The target was a PaREP1 family protein from Vulcanisaeta, or possibly one domain of it. Its site was a mostly helical surface of mixed charged and nonpolar side chains, and the binder was a 123-residue nanobody.

Target sequence: MSSEEIINKARELVIKLRTAEELVRSGKLDDGIKLFREATKEAKEAKLFDNYIAIIRRVRRLINETRARQARSAAKQETKAGEGKA

Starting nanobody: QVQLQESGGGLVQAGGSLRLSCTTSGRTFLIASLSWFRQAPGEEREFVGAISRHVDSTDYADSVKGRFTISRDNAKNTFYLQMNSLKTEDTAVYYCAASRRAGLYGPEYYPYWGQGTQVTVSS

Computed backbone of the complex, before any changes:
Amino acid sequence: MSSEEIINKARELVIKLRTAEELVRSGKLDDGIKLFREATKEAKEAKLFDNYIAIIRRVRRLINETRARQARSAAKQETKAGEGKA
Amino acid sequence: QVQLQESGGGLVQAGGSLRLSCTTSGRTFLIASLSWFRQAPGEEREFVGAISRHVDSTDYADSVKGRFTISRDNAKNTFYLQMNSLKTEDTAVYYCAASRRAGLYGPEYYPYWGQGTQVTVSS
């Protein structure tokens, strides 16, 4: 891979990671997770993972927080439905 | 830094079909979202639908769901709007647009636009 090809790959990785973050924030959690996994795999294969560890950790944290928030909302809805059955 | 050009517009009878194309060029790696908008005379520009450049994720305005399909071919830097079961109210200038951001569909989030292509649906 030429120096120019490495630079272009790095730019694409940043865009993909930021795009995954934006998908999660916009309510498209599954799409965001899919893109994040693809981007981190590509970063590892290109030996660029450590170069972008800060943004990778930020996006992973957002995914985990969003999953936790959705789980709490689902549990609250199940509790309300159970109350209505009584 | 991103250029877009629509093609495929024209005159079609109600109930018919038409396929629009949008070719992207320039720094296309910046694109996260590709969208179609339309504008009828005297109306504001209306979101039609969007596709992610990176994942198989589409969204559509309620008025076109089930009738219109967006697809892309990243190798050709082209995305498409397949319009089926066309109605006279689909008559508009159709614009393709590109954004560096995902998940946002207001026209203010799209810095890059094509020139527009006319679609006219006759009864």

Nothing was measured at the bench; all structures and effects on binding were computed. Numbering runs sequentially along each chain, not by an antibody scheme. Every mutation was in the binder, and each mutant was built on and compared with the baseline, the best design up to that point.

The first mutant, L104R, replaced a CDR3 leucine that had no lasting contact with the target. Predicted affinity went up, and the mutant became the baseline. The arginine found no stable partner either, but binder R53 gained a salt bridge to target E12, so the benefit may have been indirect.

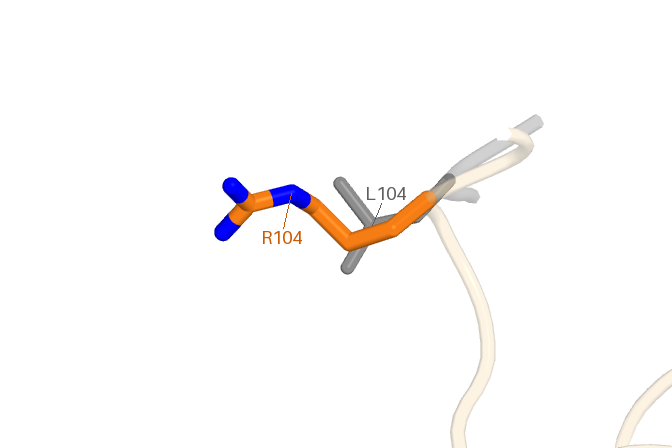
L104R, with no target residue near enough to draw; close-ups show old side chains in gray, new ones in orange and target residues in blue. Dashes in these pictures mark polar contacts in a single prediction; the text follows the consensus of the predictions, so the two can differ.

S57N/R101W changed a CDR2 serine that hydrogen-bonded to target K28 and D31, and a CDR3 arginine salt-bridged to target E22. The target was expected to be held far more weakly, so neither mutation was kept. No reliable binding pose emerged, perhaps because both polar attachments were disturbed together.

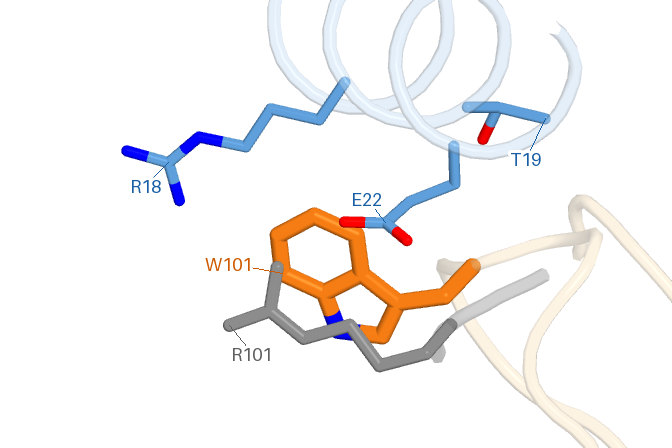
R101W beside target R18, T19 and E22.

In T28I/S52T/H54F, the old threonine in CDR1 and serine in CDR2 had no steady partners, while the CDR2 histidine lay against target K16 and L35. This binder was predicted to bind more avidly than the baseline and replaced it. F54 reached target E12, I15 and T19 as well as K16 and L35, whereas T52 only grazed target L23 and I28 stayed free. Broader nonpolar packing plausibly outweighed the loss of F29's contact with target I15 and S57's hydrogen bond to target K28, though no mutation was isolated.

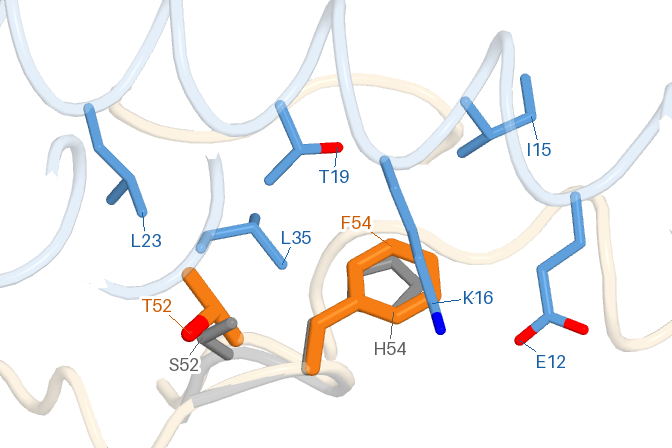
H54F and S52T with target E12, I15, K16, T19, L23 and L35.

T52S/G103L/Y105R restored the serine and changed two CDR3 positions; the outgoing residues only brushed target L23, S26 and K28, respectively. In the model, this left the binder binding more tightly, and all three were carried forward. L103 settled against target L23 and K28, S52 skimmed target T19, and R105 had no regular partner. Binder R104 gained a salt bridge to target E22, and A102 packed there too. These gains may have offset losses elsewhere, including the salt bridge from D59 to target K28.

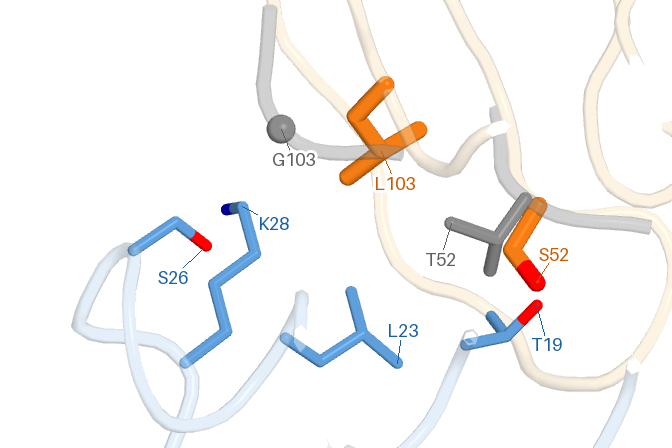
G103L and T52S with target T19, L23, S26 and K28.

F29K/S57Y/R101H replaced a CDR1 ring resting on target N8, R11 and E12, the serine bonded to target D31, and the arginine paired with target E22. Predicted affinity fell steeply, and the baseline stood. The model could not place this binder with confidence, so the damage could not be apportioned.

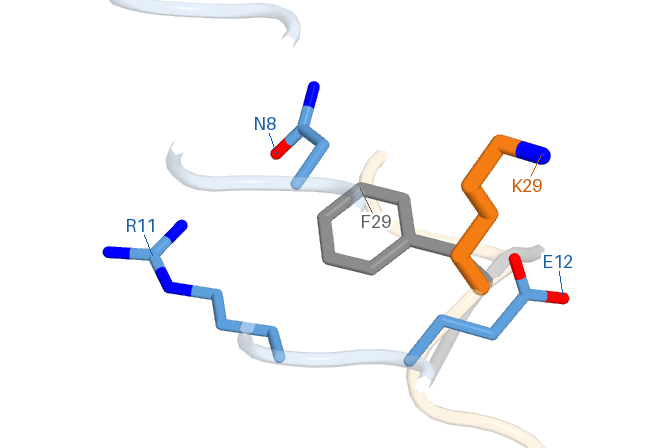
F29K beside target N8, R11 and E12.

R101F/A102G altered the arginine bridging to target E22 and an alanine packed against target T19 and E22. The target was predicted to be held more weakly, and the pair was dropped. F101 hardly reached target E22, while G102 kept only the backbone hydrogen bond to it. Losing both the charge pair and the methyl packing probably mattered, although S57 also switched from target D31 to K28.

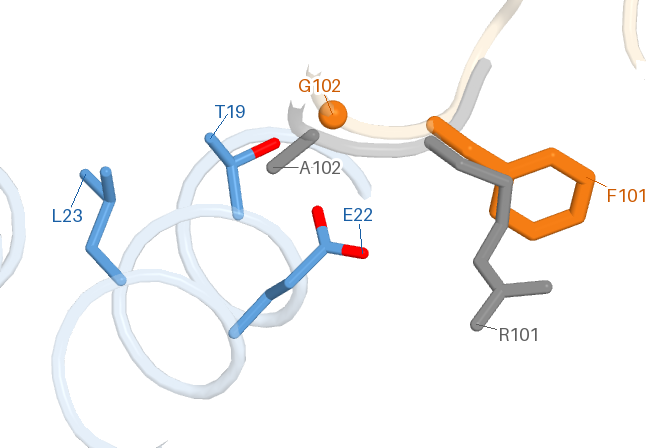
A102G and R101F with target T19, E22 and L23.

L30I/F54I/R100Y changed the broadly packed F54 along with CDR1 and CDR3 residues that grazed target I15. This binder was expected to bind far less avidly than the baseline and was discarded. It had no dependable pose, possibly because a branched isoleucine could not cover the ring's footprint.

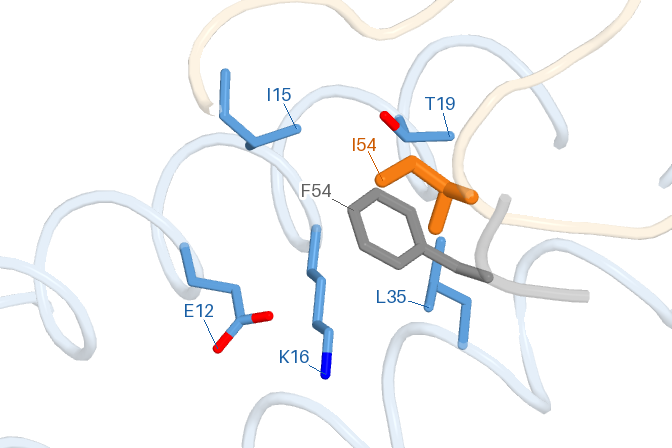
F54I with target E12, I15, K16, T19 and L35.

F54E alone put a carboxylate in place of the ring lying across target E12, I15, K16, T19 and L35. It left the modelled binder binding far less tightly and was not kept. No convincing complex formed. Burying a charge beside target I15 and L35 was probably costly, even with K16 nearby.

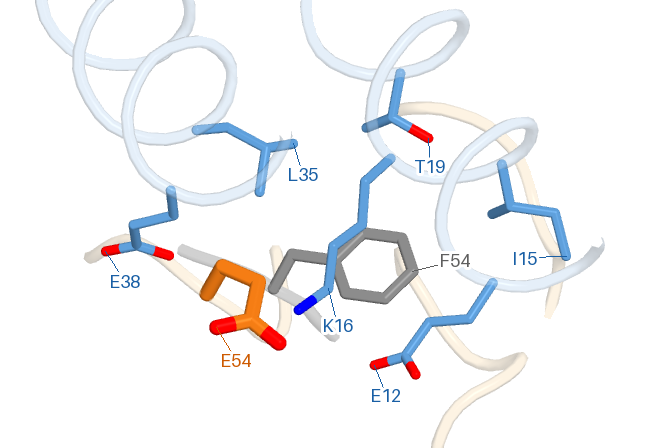
F54E with target E12, I15, K16, T19, L35 and E38.

L30R/R53M/F54I replaced the leucine near target I15, the CDR2 arginine paired with target E12, and the same ring. Predicted affinity dropped sharply, leaving the baseline in place. The pose was uncertain, but removing a salt bridge and its neighboring aromatic packing was a likely cause.

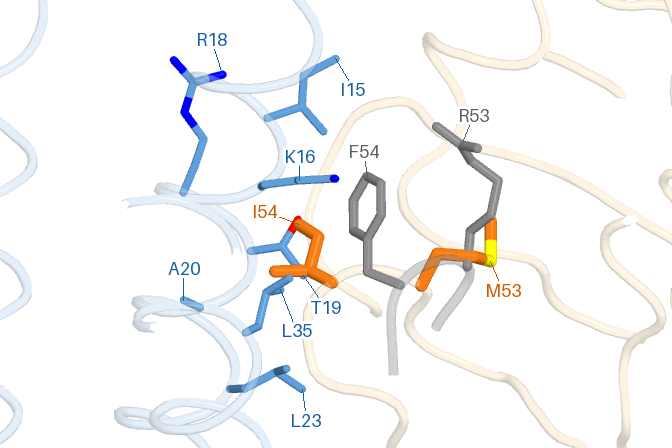
F54I and R53M laid onto the baseline pose, with target I15, K16, R18, T19, A20, L23 and L35.

F54L exchanged that ring for a smaller side chain that was still hydrophobic. The computed hold on the target was far weaker, and phenylalanine stayed. L54 retained target K16, T19 and L35 but lost E12 and I15, and binder R53 lost its salt bridge. Hydrophobicity alone was apparently insufficient without the ring's reach and flat shape.

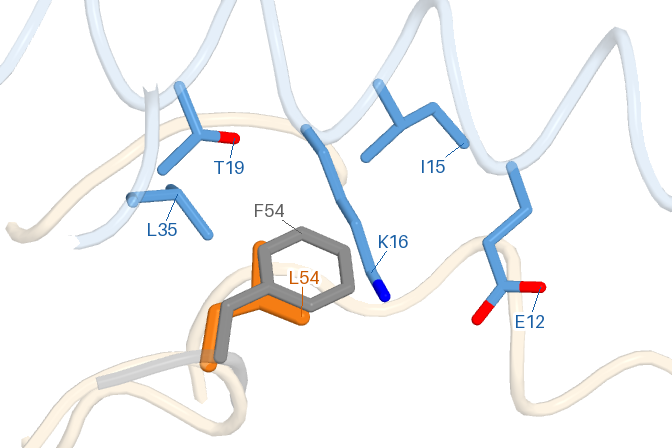
F54L with target E12, I15, K16, T19 and L35.

R53Y/F54Y/V55A changed consecutive CDR2 residues: the partner of target E12, the ring, and a valine against target K34 and L35. The mutant was predicted to bind much less avidly than the baseline and was set aside. Without a trustworthy pose, the lost charge, added hydroxyl and trimmed valine all remained possible causes.

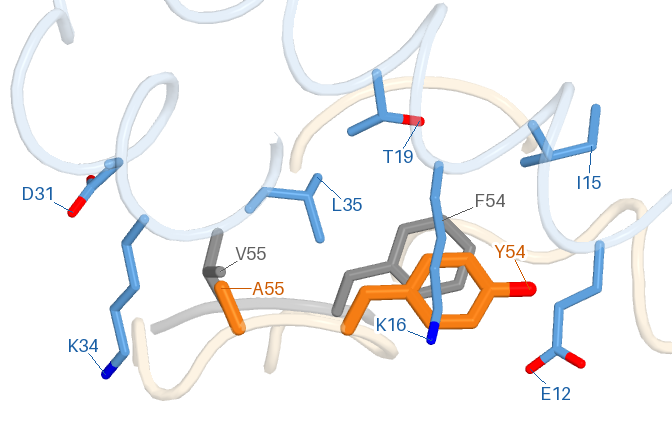
F54Y and V55A with target E12, I15, K16, T19, D31, K34 and L35.

F54Y/A102S/R104S added hydroxyls to the ring and to the alanine on target T19 and E22, and removed an arginine bridging to E22. In the prediction, this left the binder binding far less tightly, and it was rejected. Y54 packed only against target K16 and L35, and the salt bridges from binder positions 53 and 104 vanished. A new hydrogen bond from S102 to target E22 seemingly could not compensate.

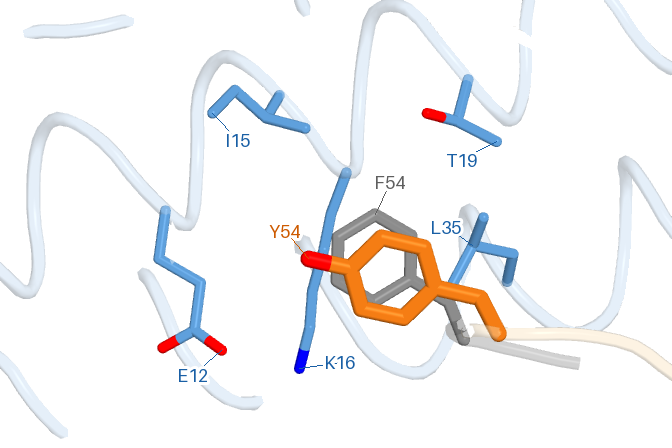
F54Y with target E12, I15, K16, T19 and L35.

S52N/Y109D replaced the serine skimming target T19 and a CDR3 tyrosine with no persistent contact. Predicted affinity went down, so the baseline was unchanged. N52 lightly touched target T19 and L23, and D109 had no partner; these contacts did not explain the decline.

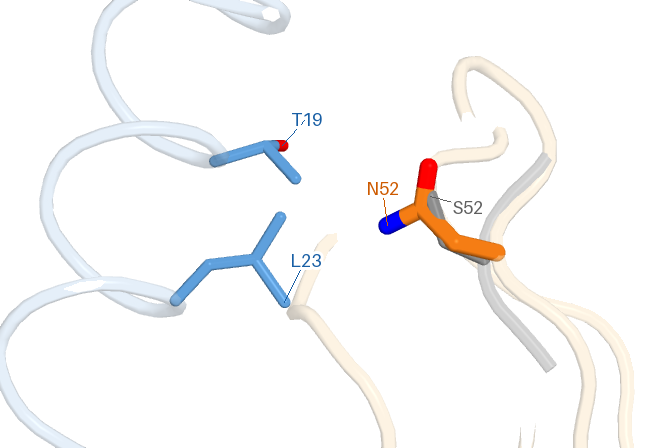
S52N beside target T19 and L23.

L30W/R104Y put aromatics in place of the leucine grazing target I15 and an arginine paired with target E22. The target was expected to be held about equally tightly, and the baseline was retained. W30 pressed against target I15, while Y104 scarcely met E22. New packing may have balanced the lost salt bridge.

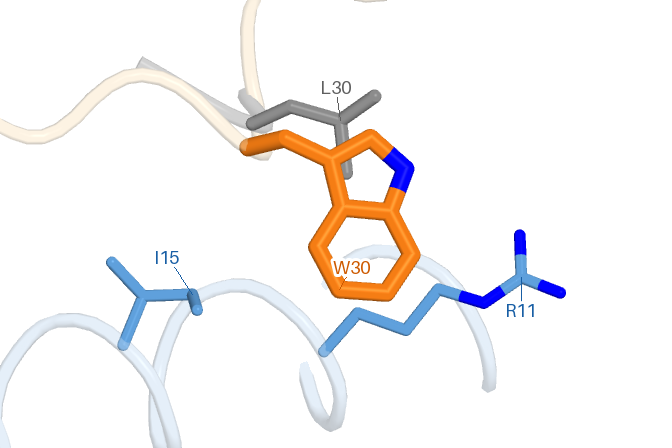
L30W beside target R11 and I15.

L30M/R53H/V55R changed residues that, respectively, brushed target I15, bridged to E12, and rested on K34 and L35. This binder was modelled as binding less avidly than the baseline and was not adopted. It docked differently, with H53 making a backbone hydrogen bond to target N51, and M30 and R55 just reaching target I7 and M1. The altered CDR2 probably no longer suited its original patch.

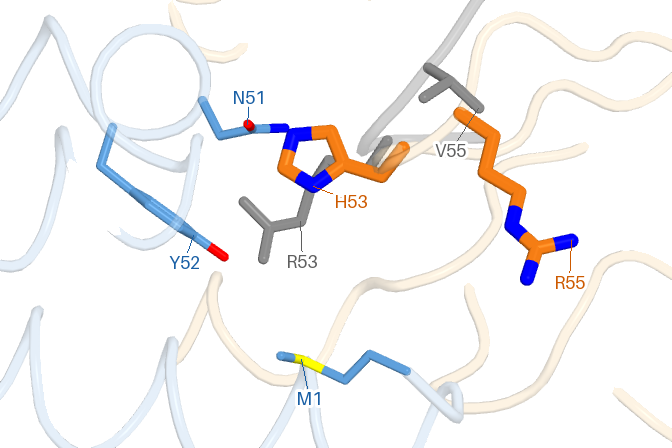
V55R and R53H with target M1, N51 and Y52, the old binder laid onto the new pose.

S33A/F54H/R100F returned the ring to histidine and changed a noncontacting CDR1 serine and the arginine grazing target I15. The computed result was much looser binding, and none was kept. H54 covered only target K16 and L35, A33 stayed free, and F100 brushed target I15 and R18. Binder L103 also lost its packing. The shrunken footprint at position 54 again suggested a need for phenylalanine.

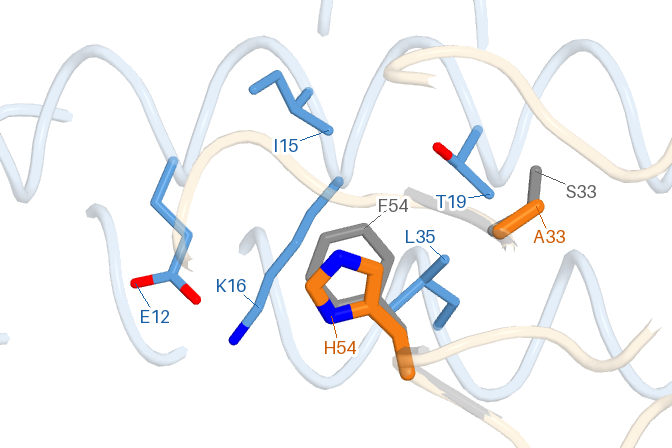
F54H and S33A with target E12, I15, K16, T19 and L35.

F54Q/D56H/S57Q replaced the ring, a CDR2 aspartate at the edge of target D31, and the serine bonded to D31. Predicted affinity fell a long way, and the baseline held. No pose was well supported; given the single mutants at position 54, losing the ring may have been enough.

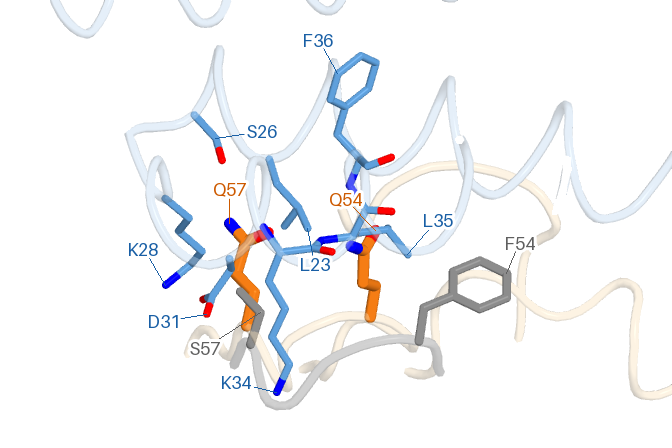
F54Q and S57Q laid onto the baseline pose, with target L23, S26, K28, D31, K34, L35 and F36.

D56K/Y109D reversed the charge of the aspartate bordering target D31 and replaced the noncontacting CDR3 tyrosine. The target was predicted to be held more tightly, and both mutations were adopted. K56 still only grazed target D31, and D109 remained free. Binder S57 traded packing on target D31 for a backbone hydrogen bond to it and packing on K28, while F54 lost target E12. Relief of repulsion between the aspartates was a plausible reason, though D56K was never tried alone.

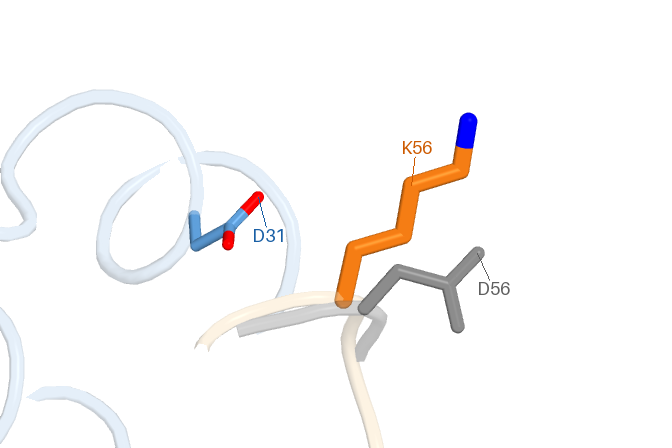
D56K beside target D31.

That mutant was the best overall, carrying T28I/H54F/D56K/G103L/L104R/Y105R/Y109D. It was predicted to bind far better than the starting nanobody, through a confidently modelled interface.

Final sequence: QVQLQESGGGLVQAGGSLRLSCTTSGRIFLIASLSWFRQAPGEEREFVGAISRFVKSTDYADSVKGRFTISRDNAKNTFYLQMNSLKTEDTAVYYCAASRRALRRGPEDYPYWGQGTQVTVSS

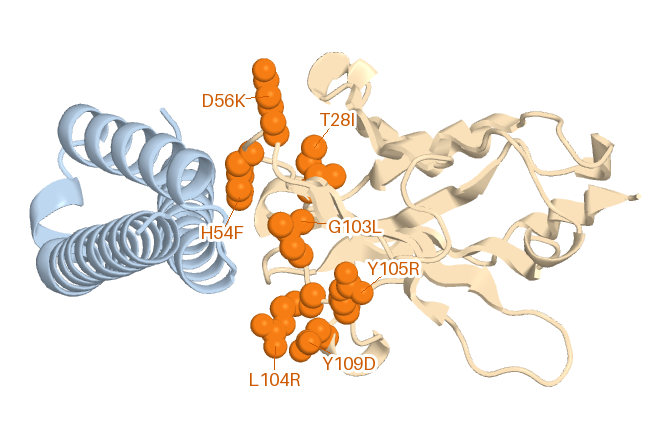
The final complex, with the target pale blue, the binder pale orange and side chains that differ from the start as orange spheres.

Above all, the predictions favored phenylalanine at binder position 54, spread over target I15, K16, T19 and L35. Around it, the favored design placed aromatic F29 on target N8, R11 and E12, compact V55 on target D31 and L35, small A102 on target T19 and E22, and nonpolar L103 on target L23 and K28. The target's acidic groups were met by positive or hydrogen-bonding side chains: binder R53 at target E12, R101 at target E22, and S57 at target D31, with K56 nearby. Evidence for these surrounding positions was less direct, coming from contacts and combined mutations. The predictions disfavored every replacement tried for F54, whether aliphatic, polar, charged or another ring, along with the combinations that removed R53 or R101 or enlarged S57.